Student: The target is an HTH luxR-type domain-containing protein from Alcaligenaceae.

Target sequence: MSATALPATPPPTNSALNPNGNPAPGPVRTIKPLSKRQVSCLQWAAVGKTSWETARILGISESTVNFHLSNACAKLGVRGRRAAVVMALRLGLIVHLTA

Starting minibinder: SDNVTITITAERIVKDGEVYFRFNVTVEGDGIIIYKLLGKPVLNEDGTVKLFIILYIERYYYGENEDEEKEASDEEIDEIFARAAELANALLAQ

Predicted starting complex, target first:
């Protein structure tokens, strides 16, 4: 078994506010931004495109789309692509579009 | 590019009658990107790999600007999965 230590998950970001109601200074490096490609894949998913359709739109393989979506889920701390779309919408990382 | 080396190892895993593949990927360029993947293959009717459903992904980056988190490019990711499919096809044919 490889003994190489891998980066740990980030610490919890839900630190209590300080007594004045201002955000408390906490771990500032725990949230990893989505790549432009990850945002694009989520945006197409949000408008109802399958990974296959997204792959054709972006000119990449379906496996690469799935890779981007899985990375996005991990970065957002959610499981499943529907949850990732919902979270990304909440955070303003993608926009709500009508088909 | 000519200055990027991609190394991929694959392990076939059978659990409860289902086939999975564990891939260890190293992308060596200006820095080193490591991906550890667990994928479930989706097969074509001829038994070759169509794509992988990624069940687990772990990523590490070691490079000059360690505060910049780099990902493999789309072209590198496409190459990774094309070669992963080749490795998986070879293991499935055994």
């Amino acid at each position: 078994m490889s003994a190489t230590a891998l980066p740990a998950t980030p610490p919890p970001t839900n630190s209590a506010l300080n007594p004045n109601g201002n955000p408390a200074p906490g771990p500032v490096r725990t949230i990893k931004p989505l790549s432009k490609r990850q945002v694009s894949c989520l945006q197409w998913a949000a408008v109802g495109k399958t990974s296959w359709e997204t792959a054709r739109i972006l000119g990449i393989s379906e496996s690469t789309v799935n890779f981007h979506l899985s990375n996005a889920c991990a970065k957002l701390g959610v499981r499943g692509r529907r949850a990732a779309v919902v979270m990304a919408l909440r955070l303003g990382l993608i926009v709500h579009l009508t088909a | 590019s000519d200055n990027v080396t991609i190394t991929i190892t694959a392990e076939r895993i059978v659990k409860d009658g289902e086939v999975y593949f564990r891939f260890n990927v190293t992308v060596e360029g200006d820095g080193i990107i490591i991906y550890k993947l667990l994928g479930k293959p989706v097969l074509n009717e001829d038994g070759t790999v169509k794509l992988f459903i990624i069940l687990y992904i772990e990523r590490y980056y070691y490079g000059e600007n360690e505060d910049e988190e780099k990902e493999a490019s789309d072209e590198e990711i496409d190459e990774i999965f094309a070669r992963a499919a080749e490795l998986a096809n070879a293991l499935l044919a055994q």

Every structure and binding outcome here is a computed prediction, with nothing measured in an assay.

How does the first candidate, I54Q+Y60W, fare?

Tutor: Binder Ile54, on strand 4, rests against target Ser70 and forms a backbone hydrogen bond with it, while binder Tyr60 has no stable contact. The candidate is predicted to bind worse, so the start remains the incumbent, our best design so far. No reliable binding pose emerges. Glutamine may fit poorly beside Ser70, but the bulky tryptophan could also be responsible.

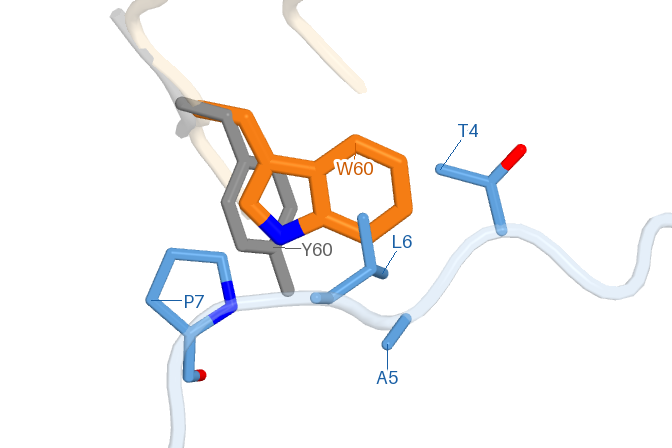
Y60W overlaid on the earlier pose near target Thr4, Ala5, Leu6 and Pro7, with the old side chain gray, the new one orange and target residues blue. Each close-up shows one of several predicted models, with close polar atoms joined by dashes; only those that persist from model to model count as bonds in the text.

Student: What about E69G+D74E?

Tutor: Binder Glu69, in a loop, grazes target Lys32. Asp74, on the binder's helix, lies against target Arg37 and Ile60, forming a salt bridge with Arg37 and a hydrogen bond with His68. The calculation disfavors this pair and cannot place it with confidence. Glutamate keeps the charge, so its extra length may be the trouble, or glycine may loosen the loop.

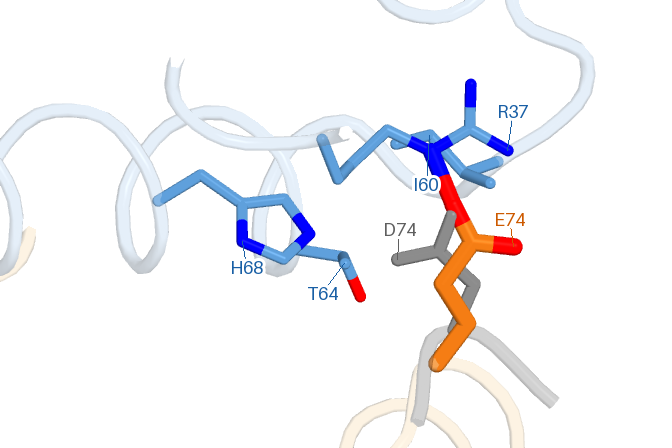
D74E beside target Arg37, Ile60, Thr64 and His68.

Student: And E71I+D74K?

Tutor: Binder Glu71, in the loop, forms a salt bridge with target Lys75, as binder Asp74 does with target Arg37. Predicted binding is far worse, with no dependable pose. Both acids are gone, and the new lysine probably repels Arg37.

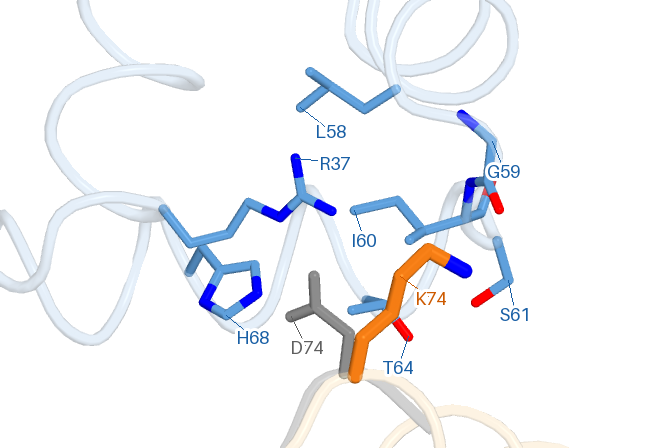
D74K overlaid on the earlier pose, with target Arg37, Ile60, Thr64 and His68 among its neighbors.

Student: What happens with G39T+I53N?

Tutor: Neither Gly39, on binder strand 3, nor Ile53, on strand 4, keeps contact with the target. The pair is favored by the calculation and becomes the incumbent. The new residues make no lasting contact either, and the binder shifts, losing the backbone hydrogen bond from its Ile54 to target Ser70. The contacts do not explain the gain, though threonine generally suits a strand better than glycine does.

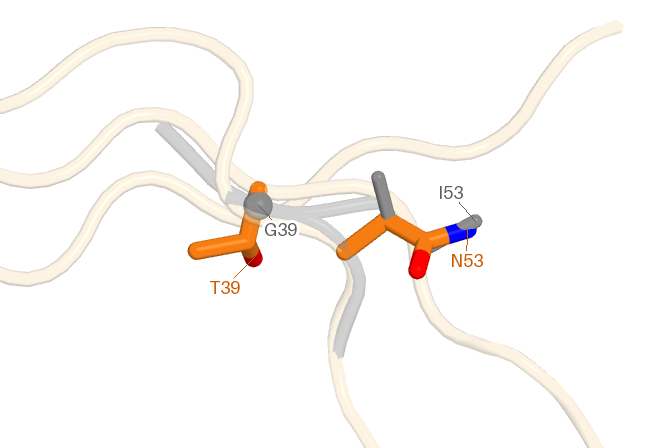
G39T+I53N with the old binder overlaid on the new pose and no target residue close enough to draw.

Student: With those carried forward, how does R22Q+I77N do?

Tutor: Binder Arg22, on strand 2, has no regular target partner, whereas Ile77, on the helix, sits against target Thr64 and Phe67. This candidate is predicted to bind worse. Asn77 reaches the same residues, but a polar amide is probably a poor match for the phenyl ring. As the pose moves, binder Asp78 gains contacts with target Ser61 and Thr64, while binder Glu71 loses a hydrogen bond to target Asn71.

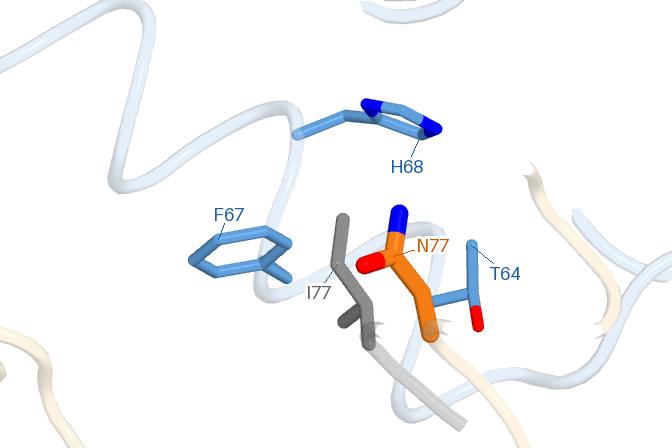
I77N beside target Thr64, Phe67 and His68.

Student: What does Y35I+L37Y do?

Tutor: On binder strand 3, Tyr35 leans on target Phe67 and Leu37 just brushes it. The calculation strongly disfavors the change, leaving the pose uncertain. The strand still offers an aromatic and an aliphatic side chain, which suggests that their placement around Phe67 matters.

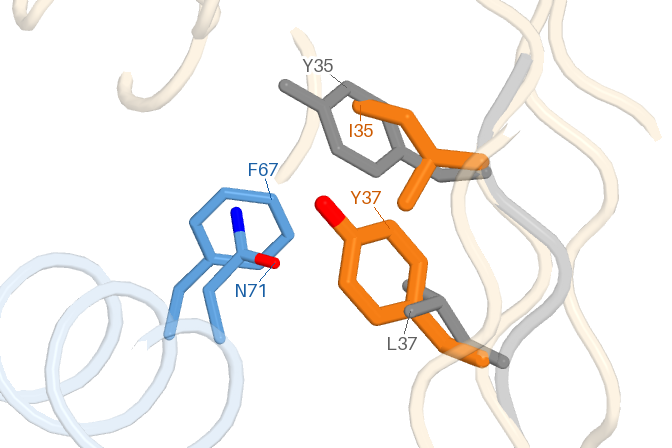
Y35I+L37Y overlaid on the earlier pose near target Phe67 and Asn71.

Student: How about R22S+I54L?

Tutor: Binder Arg22 has no stable contact, and binder Ile54 now lies against target Phe67 and Ser70. Binding is predicted to be worse. Leu54 keeps both partners in a shifted pose, so the contacts offer no clear cause. Losing a beta-branched strand residue could matter, as could losing the arginine.

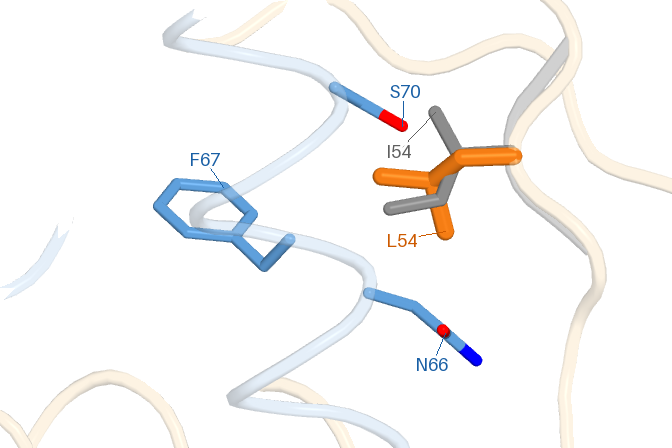
I54L near target Asn66, Phe67 and Ser70, with the old binder overlaid on the new pose.

Student: And D74Y+F81G?

Tutor: Binder Asp74 bonds to target Arg37 and His68 and nestles against Ile60 and Thr64. Binder Phe81, further along the helix, covers target Ser63 and Phe67. This candidate is predicted to bind far worse and has no trustworthy pose. Tyrosine cannot form the salt bridge, while glycine removes the ring and may weaken the helix, so either could be costly.

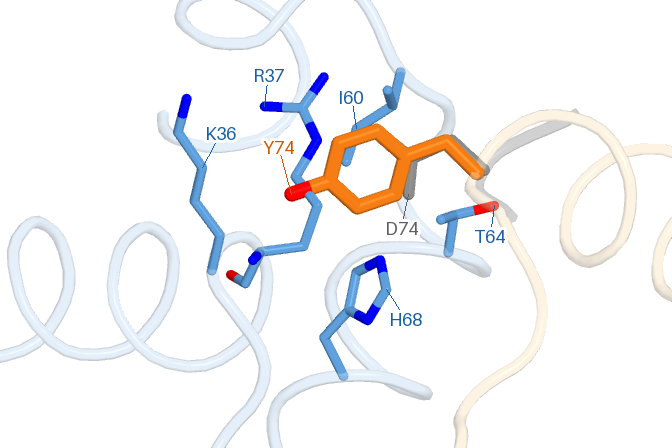
D74Y overlaid on the earlier pose near target Lys36, Arg37, Ile60, Thr64 and His68.

Student: What comes of I54V+I77H?

Tutor: Both binder isoleucines touch target Phe67, with Ile54 also meeting target Ser70 and Ile77 meeting target Thr64. The pair is disfavored by the calculation. The replacements keep those partners, and Val54 adds contact with target Asn66 and a backbone hydrogen bond to Ser70. Binder Phe52 even gains backbone hydrogen bonds to target Ser63 and Asn66. A polar histidine against Phe67 may outweigh these additions.

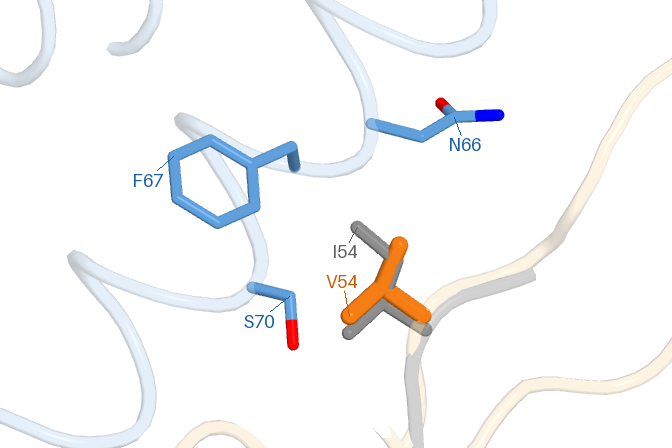
I54V near target Asn66, Phe67 and Ser70, with the old binder overlaid on the new pose.

Student: How does I32M+L37V compare?

Tutor: Both lie on binder strand 3, where Ile32 makes no consistent contact and Leu37 skims target Phe67. The candidate is predicted to bind worse. Neither new residue engages the target, although binder Ile54 picks up target Asn66. Valine may be too short to reach the ring, or methionine may disturb the binder's fold.

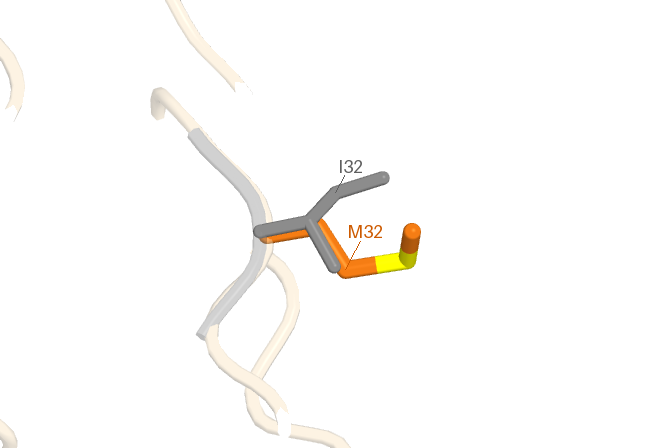
I32M with the old binder overlaid on the new pose and no target residue within drawing range.

Student: What about E58R+D78N?

Tutor: Binder Glu58, on strand 4, has no stable target partner, but Asp78, on the helix, hydrogen bonds to target Ser61 and Thr64. The calculation disfavors these mutations. Asn78 only grazes those residues, and binder Glu71 loses its bond to target Asn71. A charged carboxylate probably accepts hydrogen bonds from the serine and threonine hydroxyls better than an amide does.

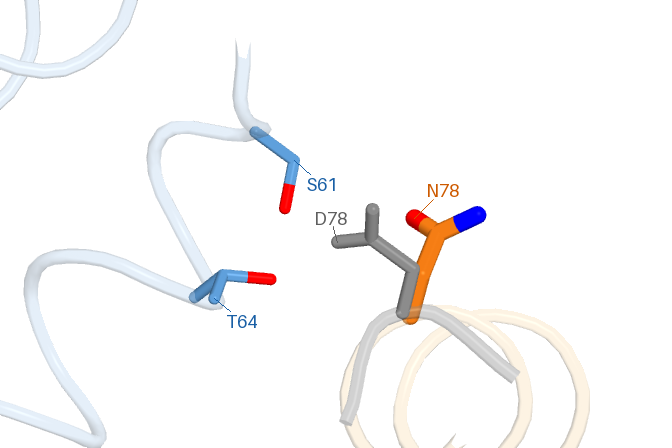
D78N beside target Ser61 and Thr64.

Student: And R59E+E71A?

Tutor: Binder Arg59, on strand 4, sits near target Lys32, another positive charge. Binder Glu71 bonds to target Asn71 and Lys75. Predicted binding is essentially unchanged, and the incumbent stays. Ala71 loses those contacts, but Glu59 takes up a hydrogen bond to target Asn71. That bond and the relief of repulsion may offset the lost salt bridge.

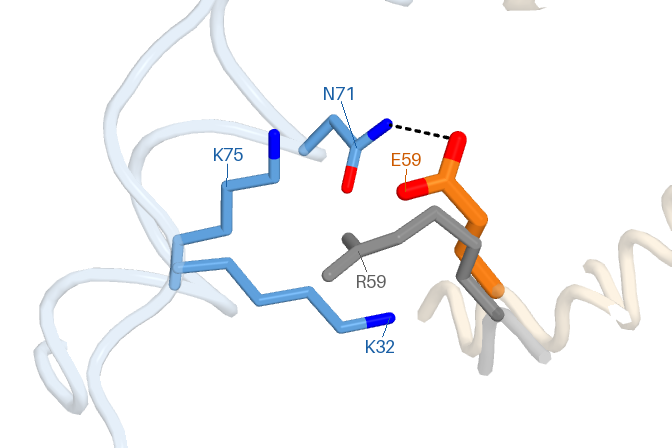
R59E with target Lys32, Asn71 and Lys75.

Student: Where does L37V+D74Q stand?

Tutor: Binder Leu37 brushes target Phe67, and binder Asp74 bonds to target Arg37 and His68. Binding is predicted to be far worse, with no reliable pose. L37V also appears in an earlier candidate with a smaller loss, which points to the missing charge at binder position 74 as a likely cause.

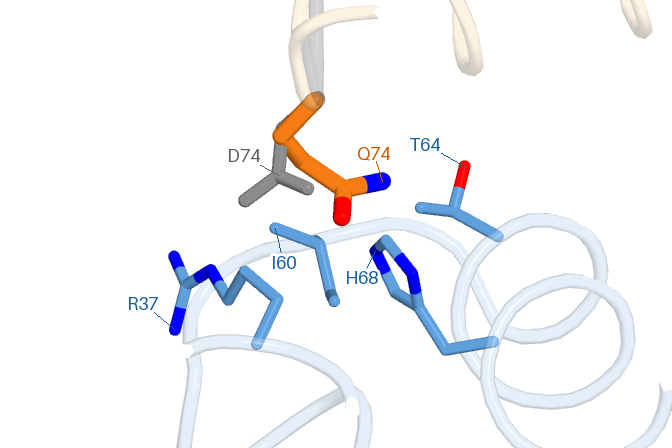
D74Q overlaid on the earlier pose near target Arg37, Ile60, Thr64 and His68.

Student: How does I13V+E71S turn out?

Tutor: Binder Ile13, on strand 1, holds no lasting target contact, and binder Glu71 again starts out paired with target Asn71 and Lys75. The calculation heavily disfavors this candidate and finds no convincing pose. Losing Glu71 may cost more without a compensating mutation at binder position 59, though Val13 could also affect the fold.

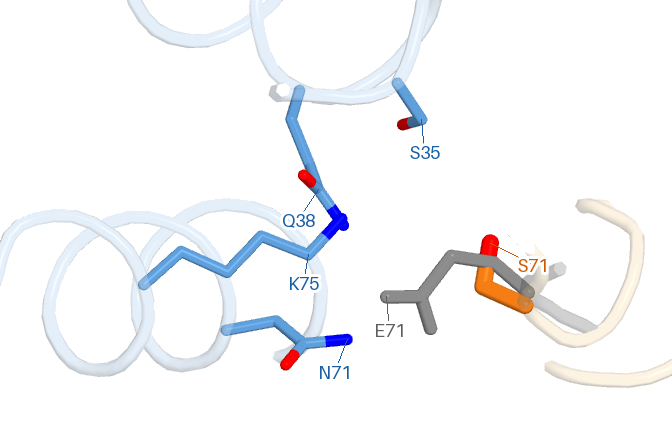
E71S overlaid on the earlier pose near target Ser35, Gln38, Asn71 and Lys75.

Student: What happens with K15D+Y60L?

Tutor: Binder Lys15, on strand 1, has no stable contact, and binder Tyr60 lightly touches target Thr13. The pair is predicted to bind worse. The pose shifts and neither replacement engages the target, so the contacts explain little.

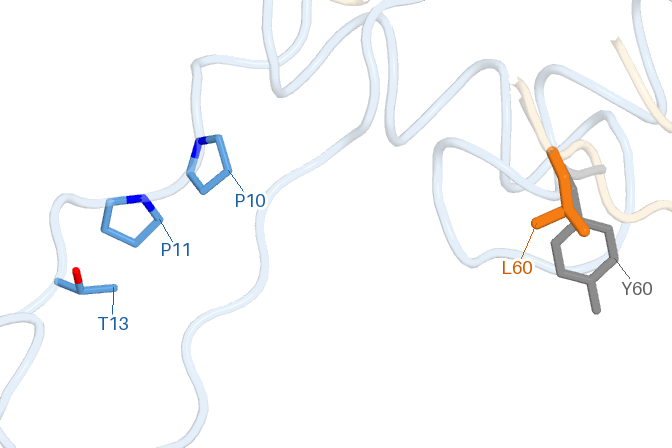
Y60L near target Pro10, Pro11 and Thr13.

Student: And L51H+I77L?

Tutor: Binder Leu51, on strand 4, rests against target Glu62, and binder Ile77 against target Thr64 and Phe67. The calculation strongly favors this candidate, making it the incumbent. His51 adds a hydrogen bond to Glu62, and Leu77 keeps both partners. Binder Phe52 gains backbone hydrogen bonds to target Ser63 and Asn66. Histidine probably suits the acid better, while leucine keeps a nonpolar surface against Phe67, but neither mutation can be credited alone.

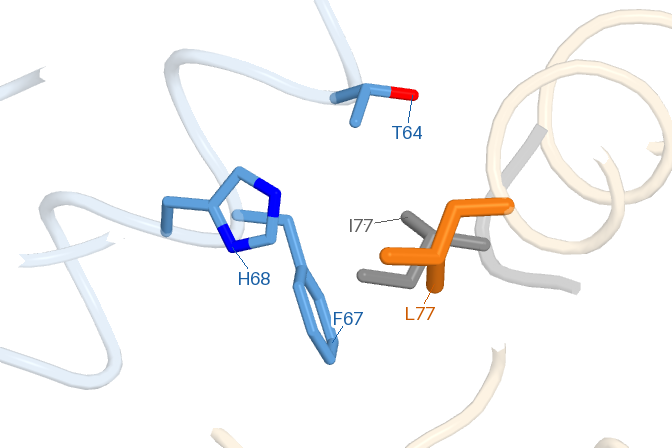
I77L beside target Thr64, Phe67 and His68.

Student: On that background, how does I54T+R59Q do?

Tutor: Binder Ile54 now touches target Asn66, Phe67 and Ser70, with a backbone hydrogen bond to Ser70, while binder Arg59 has no steady partner. The pair is predicted to bind better and becomes the incumbent. Thr54 keeps the Phe67 and Ser70 contacts, Gln59 hydrogen bonds to target Asn71, and binder Glu71 switches its hydrogen bond from there to target Gln38. The rearranged polar network may help, with threonine preserving the branched shape.

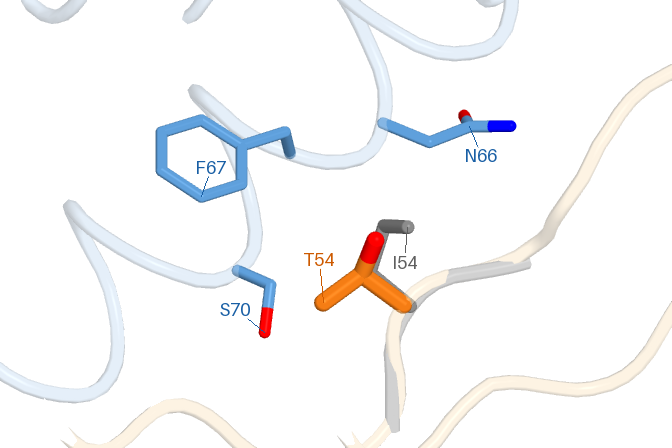
I54T near target Asn66, Phe67 and Ser70, with the old binder overlaid on the new pose.

Student: What about Y56Q+F81N?

Tutor: Binder Tyr56, on strand 4, skims target Ser70, while binder Phe81 covers target Ser63, Thr64 and Phe67. Predicted binding is far worse, and the pose is unresolved. A small polar asparagine probably cannot replace the broad ring, though losing Tyr56 may contribute.

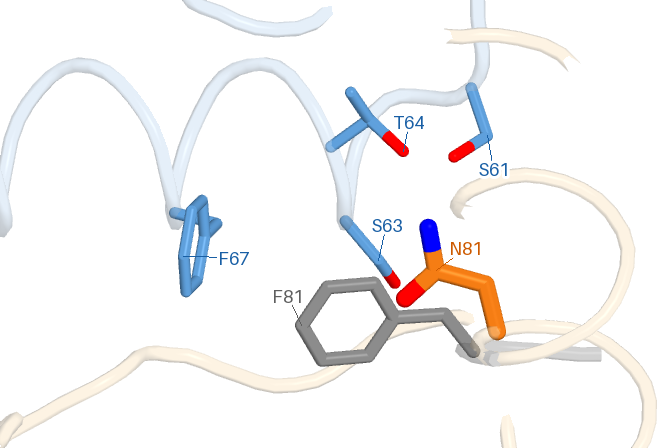
F81N overlaid on the earlier pose near target Ser61, Ser63, Thr64 and Phe67.

Student: And E69L+F81P?

Tutor: Binder Glu69 lies against target Lys32, and binder Phe81 against the same patch around target Phe67. The calculation strongly disfavors the pair and gives no secure pose. Proline removes the aromatic ring and probably distorts the helix, while leucine gives up a negative charge beside Lys32.

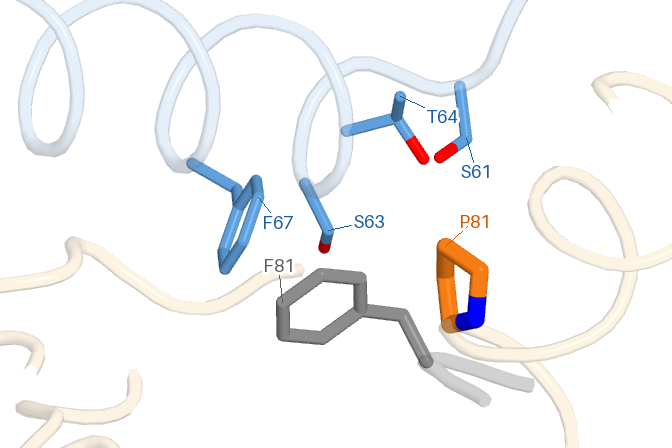
F81P overlaid on the earlier pose near target Ser61, Ser63, Thr64 and Phe67.

Student: Which design comes out best overall?

Tutor: The one carrying G39T+L51H+I53N+I54T+R59Q+I77L. It is predicted to bind far better than the start, with a confidently modelled interface.

Final sequence: SDNVTITITAERIVKDGEVYFRFNVTVEGDGIIIYKLLTKPVLNEDGTVKHFNTLYIEQYYYGENEDEEKEASDEELDEIFARAAELANALLAQ

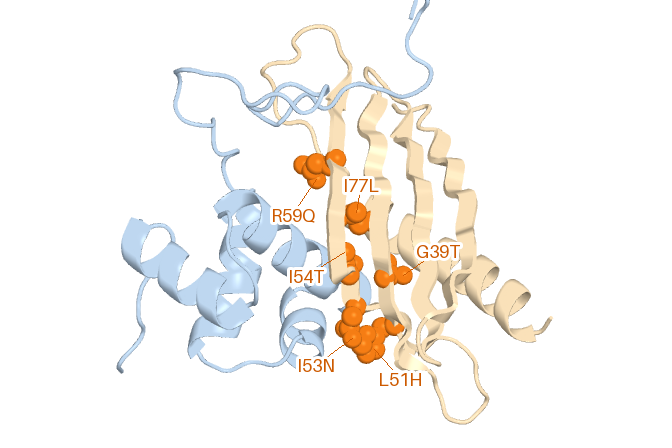
The whole final complex, with the target pale blue, the binder pale orange and side chains that differ from the start as orange spheres.

Student: What does this target want from a binder?

Tutor: The predictions favor nonpolar and aromatic cover around target Phe67, supplied by binder Tyr35, Leu37, Ile57, Leu77 and Phe81. They also favor short acids on the binder's helix, with Asp74 facing target Arg37 and His68, and Asp78 facing target Ser61 and Thr64.

Along binder strand 4, the favored design offers hydrogen bonds: His51 to target Glu62, Asn53 to target Asn66, Gln59 to target Asn71, and backbone bonds from Phe52 and Thr54. In the binder's loop, Glu71 pairs with target Lys75 and Gln38.

Because the mutations come in pairs, single positions are judged by inference. Still, the predictions argue against replacing either of those aspartates, putting polar residues at binder position 77, rearranging Tyr35 and Leu37, removing the Phe81 ring, or dropping Glu71 without compensation.